# Designing a nanobody against archaeal elongation factor 1-beta

Target, elongation factor 1-beta from Archaea: MGEVAVKLKIYPEGMEEFEELKVKVKTELNANKIEEEEIAFGMKAIIATVIVGDSAGGSDALEEKASKIAGVSQVQVESVDRL

Starting nanobody, numbered sequentially along the chain: QVQLQESGGGLVQPGGSLRLSCAASGFTFDNFRMYWVRQAPEKGLEWVSTISRGGDSAYYKDSVKGRFTVSRDNAKNTLYLQMNSLKPEDAAQYYCATIIIGHGPKYYRGQGTQVTVSS

Predicted structure:
Amino acid sequence: MGEVAVKLKIYPEGMEEFEELKVKVKTELNANKIEEEEIAFGMKAIIATVIVGDSAGGSDALEEKASKIAGVSQVQVESVDRL
Amino acid sequence: QVQLQESGGGLVQPGGSLRLSCAASGFTFDNFRMYWVRQAPEKGLEWVSTISRGGDSAYYKDSVKGRFTVSRDNAKNTLYLQMNSLKPEDAAQYYCATIIIGHGPKYYRGQGTQVTVSS
């Protein structure tokens, strides 16, 4: 009852190690689900779903952590859904 | 309004070199990563290279590593791609591009410049 699903859209620096980046994102964020989305320019983004407690600051902390993963260029919180 | 204008393409023999330029305007150039992408006839767009905001980190598709060098001059709002040891498979329309995230992602690219490698 006190959990939310945070969906992050994660843009990679490049495509050469995209599959490795997906594993890194899953591990470092402890993501419950990893998907990919075709975006533009022959590139894909990673969609990471992370379940956290609904206490304040959860999505901000995840966004900051994701932005510091090597190989990540940009991060956008797409949604925060109460479970 | 974001504008990206590529130049420097042309016809070159295998093993030759070209230097591409991309003039950027309408956004704060040094706040954004820049990309080089290319498209060969009847193929989709292919990512080639990425350069960080300050130009201190660069990333390359494996097939161009050691041959291509991306750089930027933030004082001139210009992105470069030095292409050495060109191969027939490098022939494509080359685009500079960026992604600007505000209320959602916006994807920008220029008109492109043609690189032709004749055998």

Every structure and every effect on binding described here is a computational prediction, not a measurement.

## Round 1: Y59→F + I99→L + I101→V

This variant underperforms the starting design, its parent, by a wide margin in silico. In the parent, binder Y59 rests against target E13, binder I99 grazes the surface around target Y11, and binder I101 meets target Y11 and Q74. The variant cannot be placed reliably, so the cause is unclear, but chemically conservative mutations are evidently not always safe.

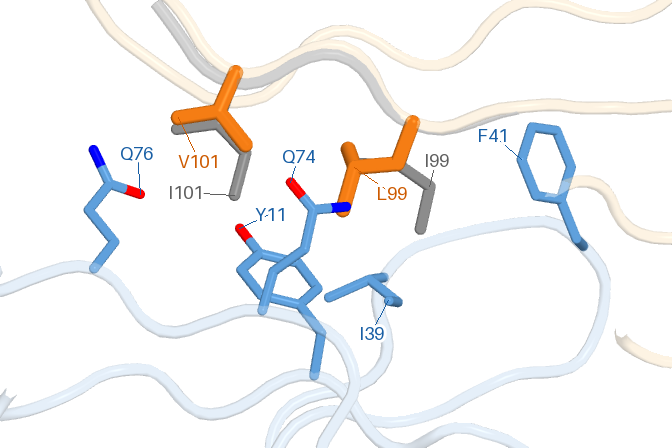
Binder I101→V and I99→L near target Y11, F41 and Q74, with old side chains gray, new ones orange and target residues blue. Here and below, any dashes link polar atoms that lie close in one sampled model; the text goes by what most predictions agree on, which may be fewer bonds.

## Round 2: Y35→R + G104→Q

The pair is predicted to diminish binding sharply. Binder Y35, in CDR1, originally lies against target M43, while binder G104 skims target Q76. No dependable complex emerges. One possible reason is that arginine brings a charge to a spot where methionine offers only a nonpolar surface.

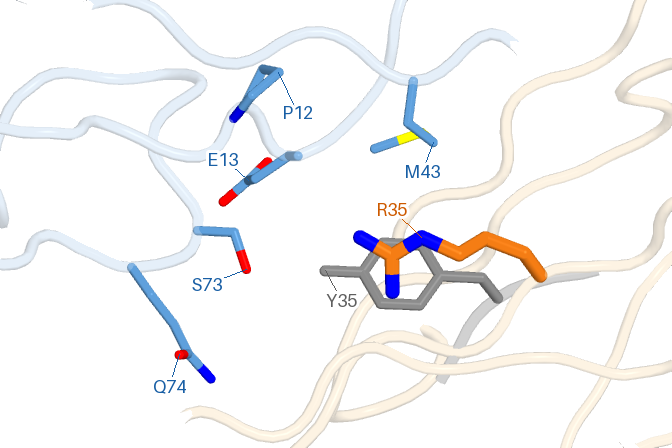
Binder Y35→R with target E13, M43 and S73.

## Round 3: T98→M + I99→L + Y107→M

These mutations are predicted to be harmless but bring no gain, so the parent stays. Binder M107 keeps the tyrosine's contacts with target I39, A40 and F41 and adds M43. Binder L99 settles against target Y11, while binder positions 97 and 98 lose touch with target F41. A long, flexible hydrophobic side chain can apparently stand in for the ring at 107 in this combination.

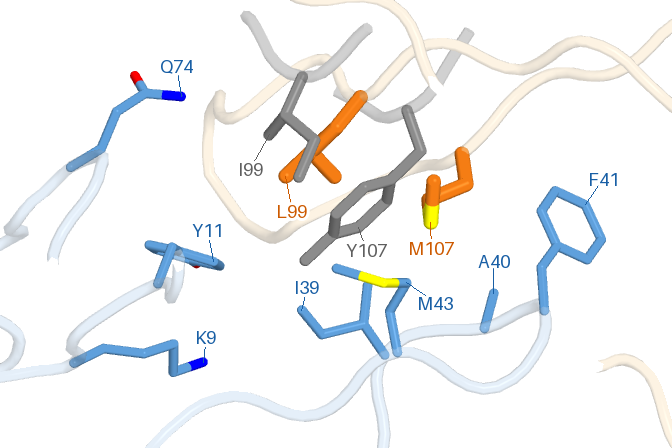
Binder Y107→M and I99→L with target Y11, I39, F41 and M43.

## Round 4: Y35→I + I101→V + Y107→W

This combination is strongly disfavored by the calculation and yields no trustworthy binding mode. It alters the binder's contacts with target M43, Y11 and the I39–F41 stretch all at once. Two side chains shrink and one grows, so the surface may lose its fit despite staying hydrophobic.

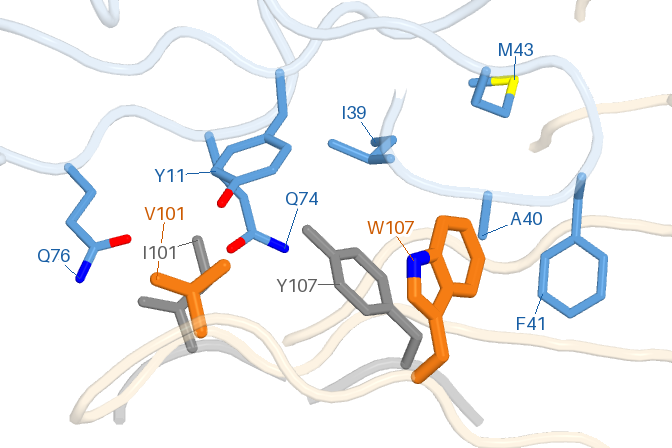
Binder Y107→W and I101→V with target Y11, I39, F41 and Q74.

## Round 5: Y35→E + I101→E + P105→D

With these mutations, the nanobody is predicted to bind far worse, and its position becomes uncertain. Acids replace binder residues that touch target M43 and Y11 or lie close by. Carboxylates are costly to strip of water, which probably outweighs any attraction between binder D105 and target K9.

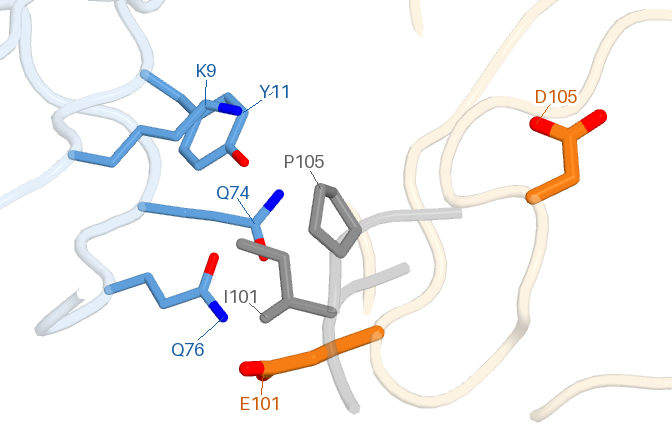
Binder I101→E and P105→D with target K9, Y11, Q74 and Q76.

## Round 6: R33→G + Y35→F + Y107→W

In silico, this trio underperforms badly. Glycine removes the side chain through which binder R33 forms a salt bridge with target E13 and touches S73. Binder position 35 also loses a hydroxyl, and 107 gains bulk. Any of these could matter, and there is no reliable structure to distinguish them.

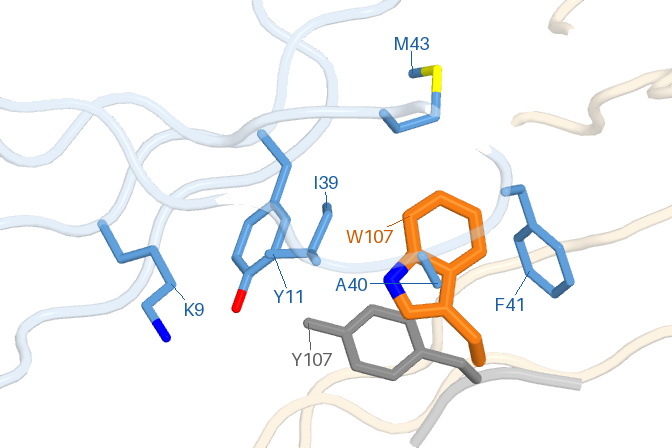
Binder Y107→W with target Y11, I39, A40 and F41.

## Round 7: A97→G + Y107→P + Y108→R

These changes are predicted to be very harmful. All three original binder residues touch target F41, although Y108 does so only lightly. The variant has no well-defined placement. It plausibly loses cover for the target's ring, and glycine and proline may also reshape the CDR3 backbone.

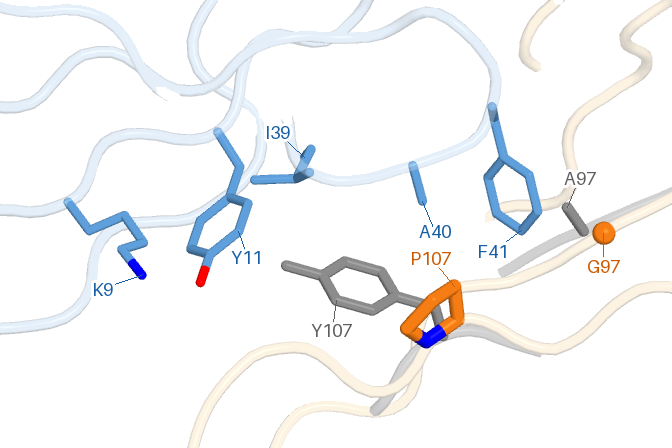
Binder Y107→P and A97→G with target I39, A40 and F41.

## Round 8: R33→Q + Y107→D

This pair is predicted to bind worse than the parent. Glutamine removes the positive charge that binder R33 offers target E13, and aspartate replaces the ring lying on target I39, A40 and F41. The new contacts cannot be assigned, but a short acid seems poorly suited to that greasy patch.

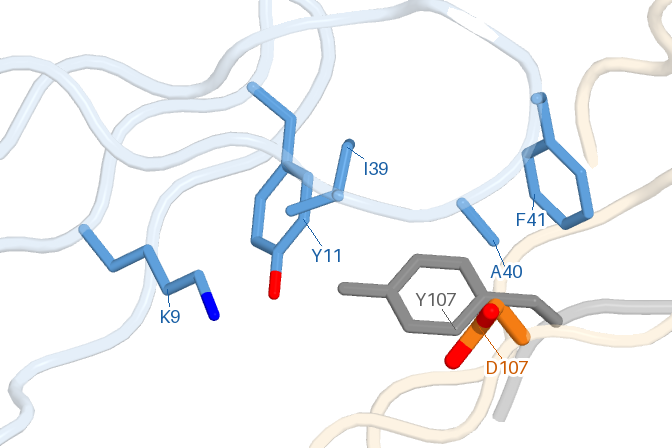
Binder Y107→D with target I39, A40 and F41.

## Round 9: Y59→R + Y107→I

The two mutations are heavily disfavored by the calculation, which finds no convincing complex. Binder Y59 originally presses on target E13, so arginine might seem a natural partner, yet a nearby opposite charge does not guarantee a salt bridge. Isoleucine at binder 107 may also be too short to span target I39–F41.

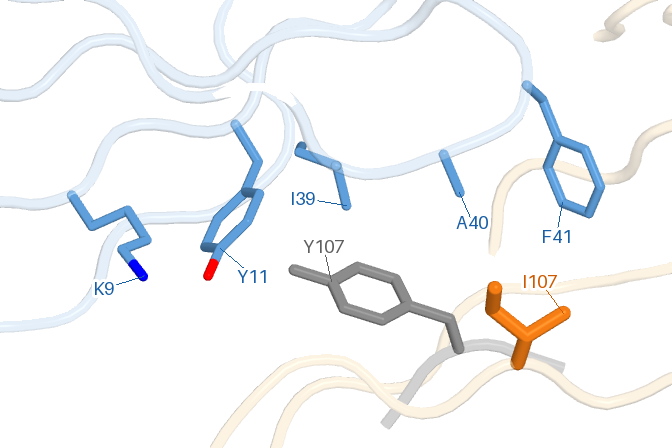
Binder Y107→I with target I39, A40 and F41.

## Round 10: I99→R + Y108→M

Together these are predicted to diminish binding greatly. In the parent, binder I99 brushes target Y11, I39, F41 and Q74, and binder Y108 just reaches target F41. Arginine may be too long and too polar for these largely hydrophobic surroundings, though the variant's geometry is unresolved.

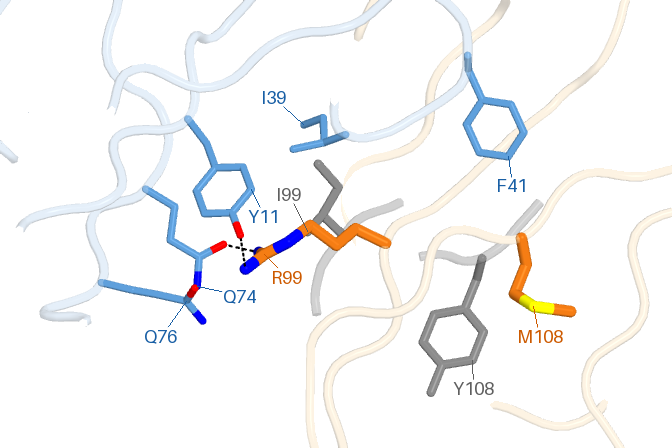
Binder I99→R and Y108→M with target Y11, I39, F41 and Q74.

## Round 11: R33→H + G104→T

This variant outperforms the parent in silico, and both mutations are carried forward. Binder H33 trades the salt bridge with target E13 for a hydrogen bond, while staying against E13 and S73. Binder Y59 gains its own hydrogen bond to target E13. Binder T104, like the glycine, only skims target Q76. The contacts suggest a better polar arrangement around the glutamate, but neither mutation is tested alone.

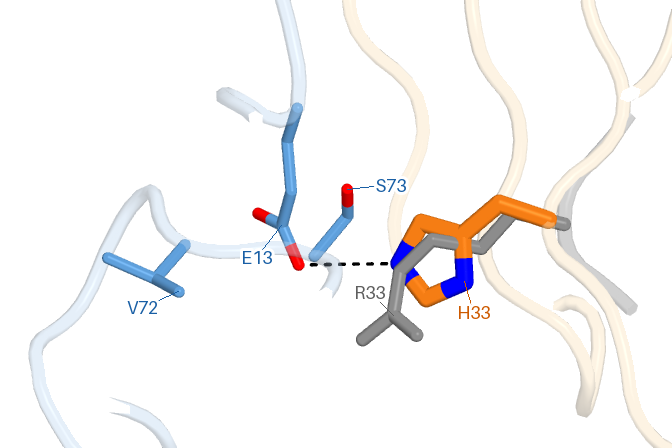
Binder R33→H with target E13, V72 and S73.

## Round 12: Y35→N + I101→M

The pair is predicted to bind much worse than the new parent, with no reliable arrangement on the target. Small, polar asparagine probably cannot replace the ring of binder Y35 against target M43. Methionine also changes the shape of binder position 101, which in this parent meets target Y11, Q74 and Q76.

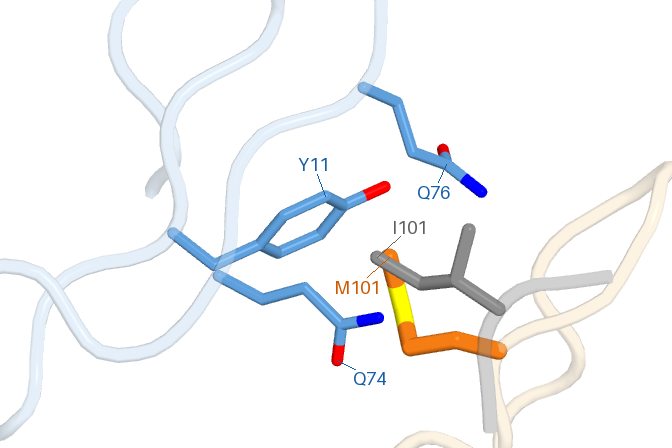
Binder I101→M with target Y11, Q74 and Q76.

## Round 13: P105→A + Y107→H

This combination is disfavored by the calculation. Binder A105 engages target Y11 and Q76 more closely than proline does, and its backbone hydrogen-bonds to Q76. Binder H107 adds a hydrogen bond to target Y11 but gives up A40, and the bond between binder H33 and target E13 disappears. The new hydrogen bonds apparently do not repay these losses.

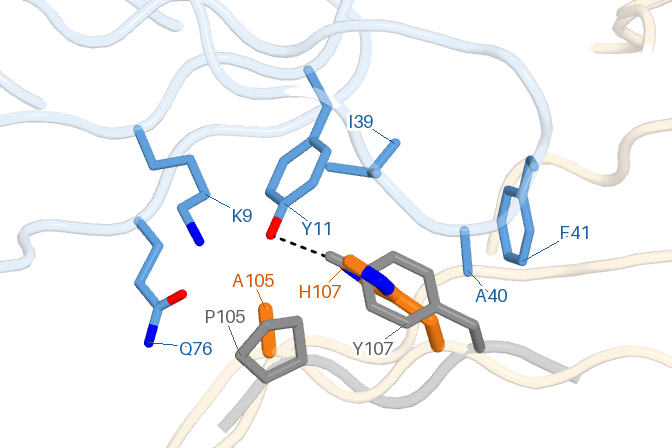
Binder Y107→H and P105→A with target Y11, A40, F41 and Q76.

## Round 14: T98→N + I101→H

These mutations are predicted to be highly harmful. Binder T98 has only marginal contact with target F41, whereas binder I101 nestles against target Y11, Q74 and Q76. A flat, polar imidazole may fit poorly there, although the model is too uncertain to show it.

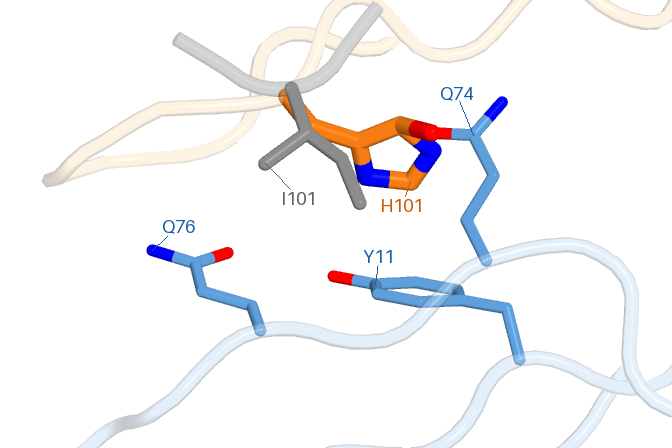
Binder I101→H with target Y11, Q74 and Q76.

## Round 15: R53→Y + I101→L + G102→L

This trio performs about as well as the parent in silico and is not kept. Binder L101 retains target Y11 and Q74 but loses Q76. Binder L102 stays peripheral, and Y53 loses the arginine's faint contact with target S73. The hydrogen bond from binder H33 to target E13 also goes. Another branched aliphatic residue seems acceptable at 101.

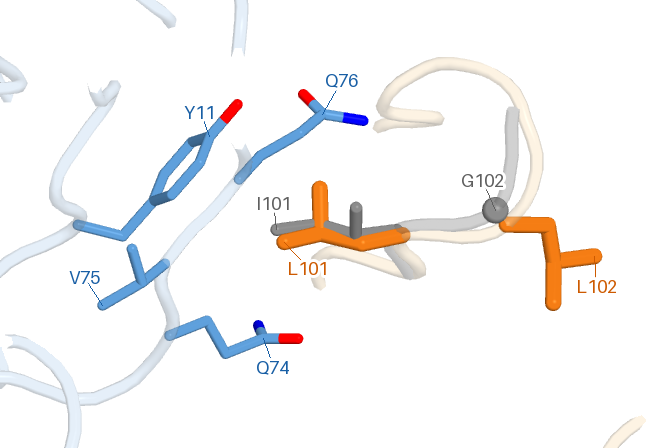
Binder I101→L and G102→L with target Y11, Q74 and Q76.

## Round 16: Y59→H + P105→W + Y107→V

The variant underperforms severely in silico. Binder H59 preserves the hydrogen bond to target E13, and binder W105 spreads over target K9, Y11 and I39. However, binder V107 reaches only target F41, where tyrosine also covers Y11, I39 and A40. Added bulk at 105 appears not to compensate for lost reach at 107.

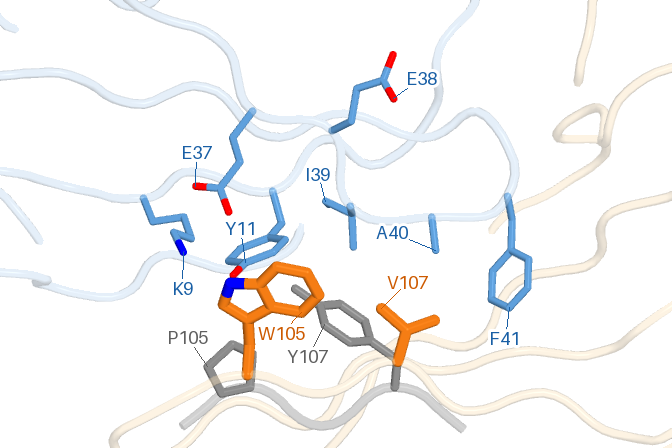
Binder Y107→V and P105→W with target K9, Y11, I39 and F41.

## Round 17: S57→R + I101→V + P105→A

These mutations are predicted to boost binding greatly, and the variant becomes the parent. Binder S57 has no lasting contact, whereas R57 forms a salt bridge with target E13. Binder V101 keeps the isoleucine's contacts and adds a backbone hydrogen bond to target Q74. Binder A105 only grazes target Y11 and Q76.

The salt bridge is an appealing explanation, since it gives the glutamate a positive partner again. Still, no mutation is isolated. I101→V and P105→A both appear in earlier disfavored variants, so a poor combination need not condemn each of its members.

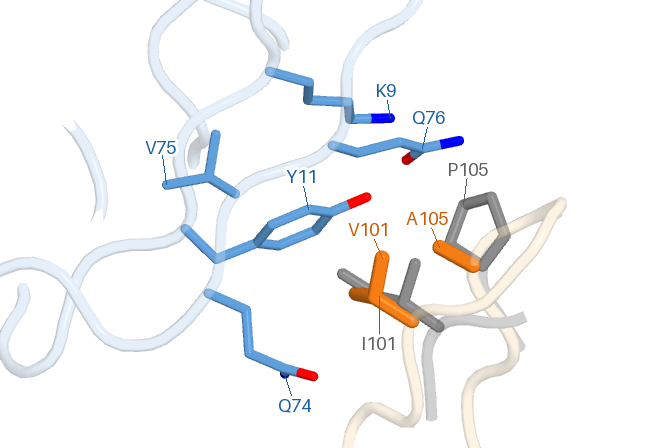
Binder I101→V and P105→A with target Y11, Q74 and Q76.

## Round 18: F32→I + V101→I + Y107→I

With three new isoleucines, the nanobody is predicted to bind far worse. Binder position 32 remains at the fringe of target Q74, while the reversion at binder 101 comes with loss of the backbone hydrogen bond to that glutamine. Binder I107 holds target A40 and F41 but misses Y11 and I39, again suggesting that short, branched side chains cannot span this patch.

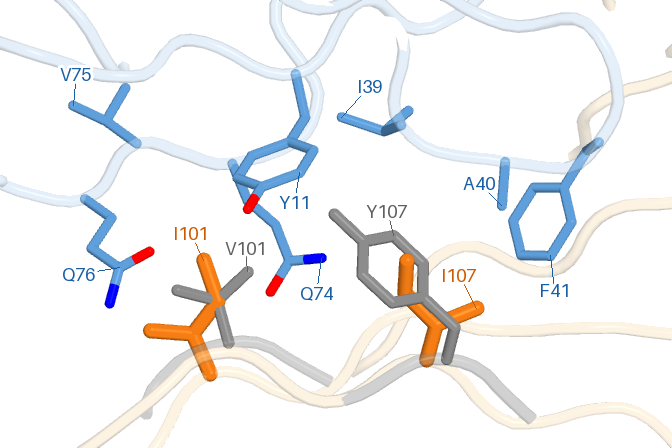
Binder V101→I and Y107→I with target Y11, I39, F41 and Q74.

## Round 19: A58→T + H103→T

The pair is predicted to be neutral, and the parent is retained. Binder position 58 makes no persistent contact before or after. Binder 103 hydrogen-bonds to target Q76 through its backbone in both designs, which probably explains why its side chain can change.

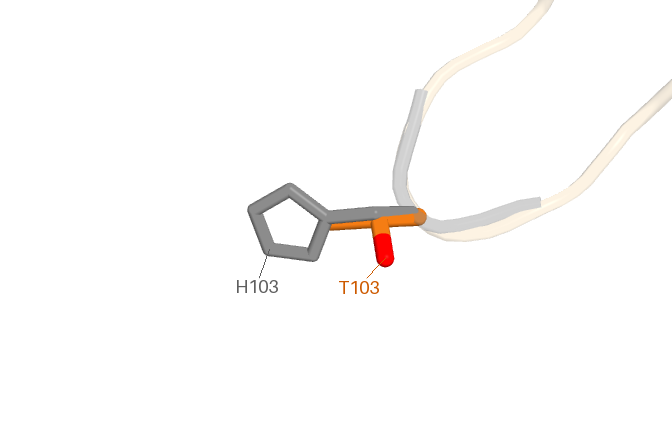
Binder H103→T, with no target residue near enough to be drawn.

## The best design and what the target wants

The best design comes from round 17. It carries R33→H + S57→R + I101→V + G104→T + P105→A and is predicted to bind far better than the start, with a confidently modelled interface.

Final sequence: QVQLQESGGGLVQPGGSLRLSCAASGFTFDNFHMYWVRQAPEKGLEWVSTISRGGDRAYYKDSVKGRFTVSRDNAKNTLYLQMNSLKPEDAAQYYCATIIVGHTAKYYRGQGTQVTVSS

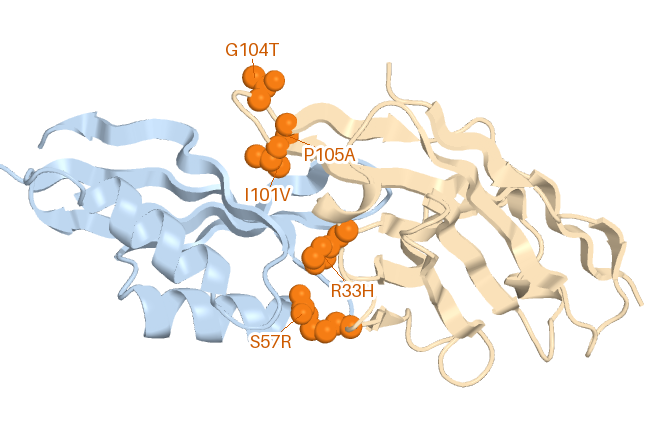
The whole final complex, with the target pale blue, the binder pale orange and side chains that differ from the start as orange spheres.

The predictions favor surrounding target E13 with hydrogen-bond donors and a positive charge. Binder H33 and Y59 hydrogen-bond to it, T50 engages its backbone, and R57 supplies the salt bridge. Every variant that replaces binder Y59 is strongly disfavored.

They also favor broad hydrophobic cover for target Y11, I39–F41 and M43. Target F41 is met by binder A97, I99 and Y107, together with framework V37, L45 and R109. Binder 107 appears to need both reach and nonpolar character: tyrosine serves, and methionine is the only replacement found in a tolerated variant. Binder Y35 and W47 cover target M43, and all variants lacking Y35 fare much worse in silico.

Along target Q74 and Q76, the models favor backbone hydrogen bonds from binder positions 99, 101 and 103, with a compact aliphatic side chain at 101, valine in the best design.

The calculations argue against charges at binder 35, 99, 101 and 107, and against short side chains or tryptophan at 107. Because every round combines mutations, these preferences are inferences from recurring patterns.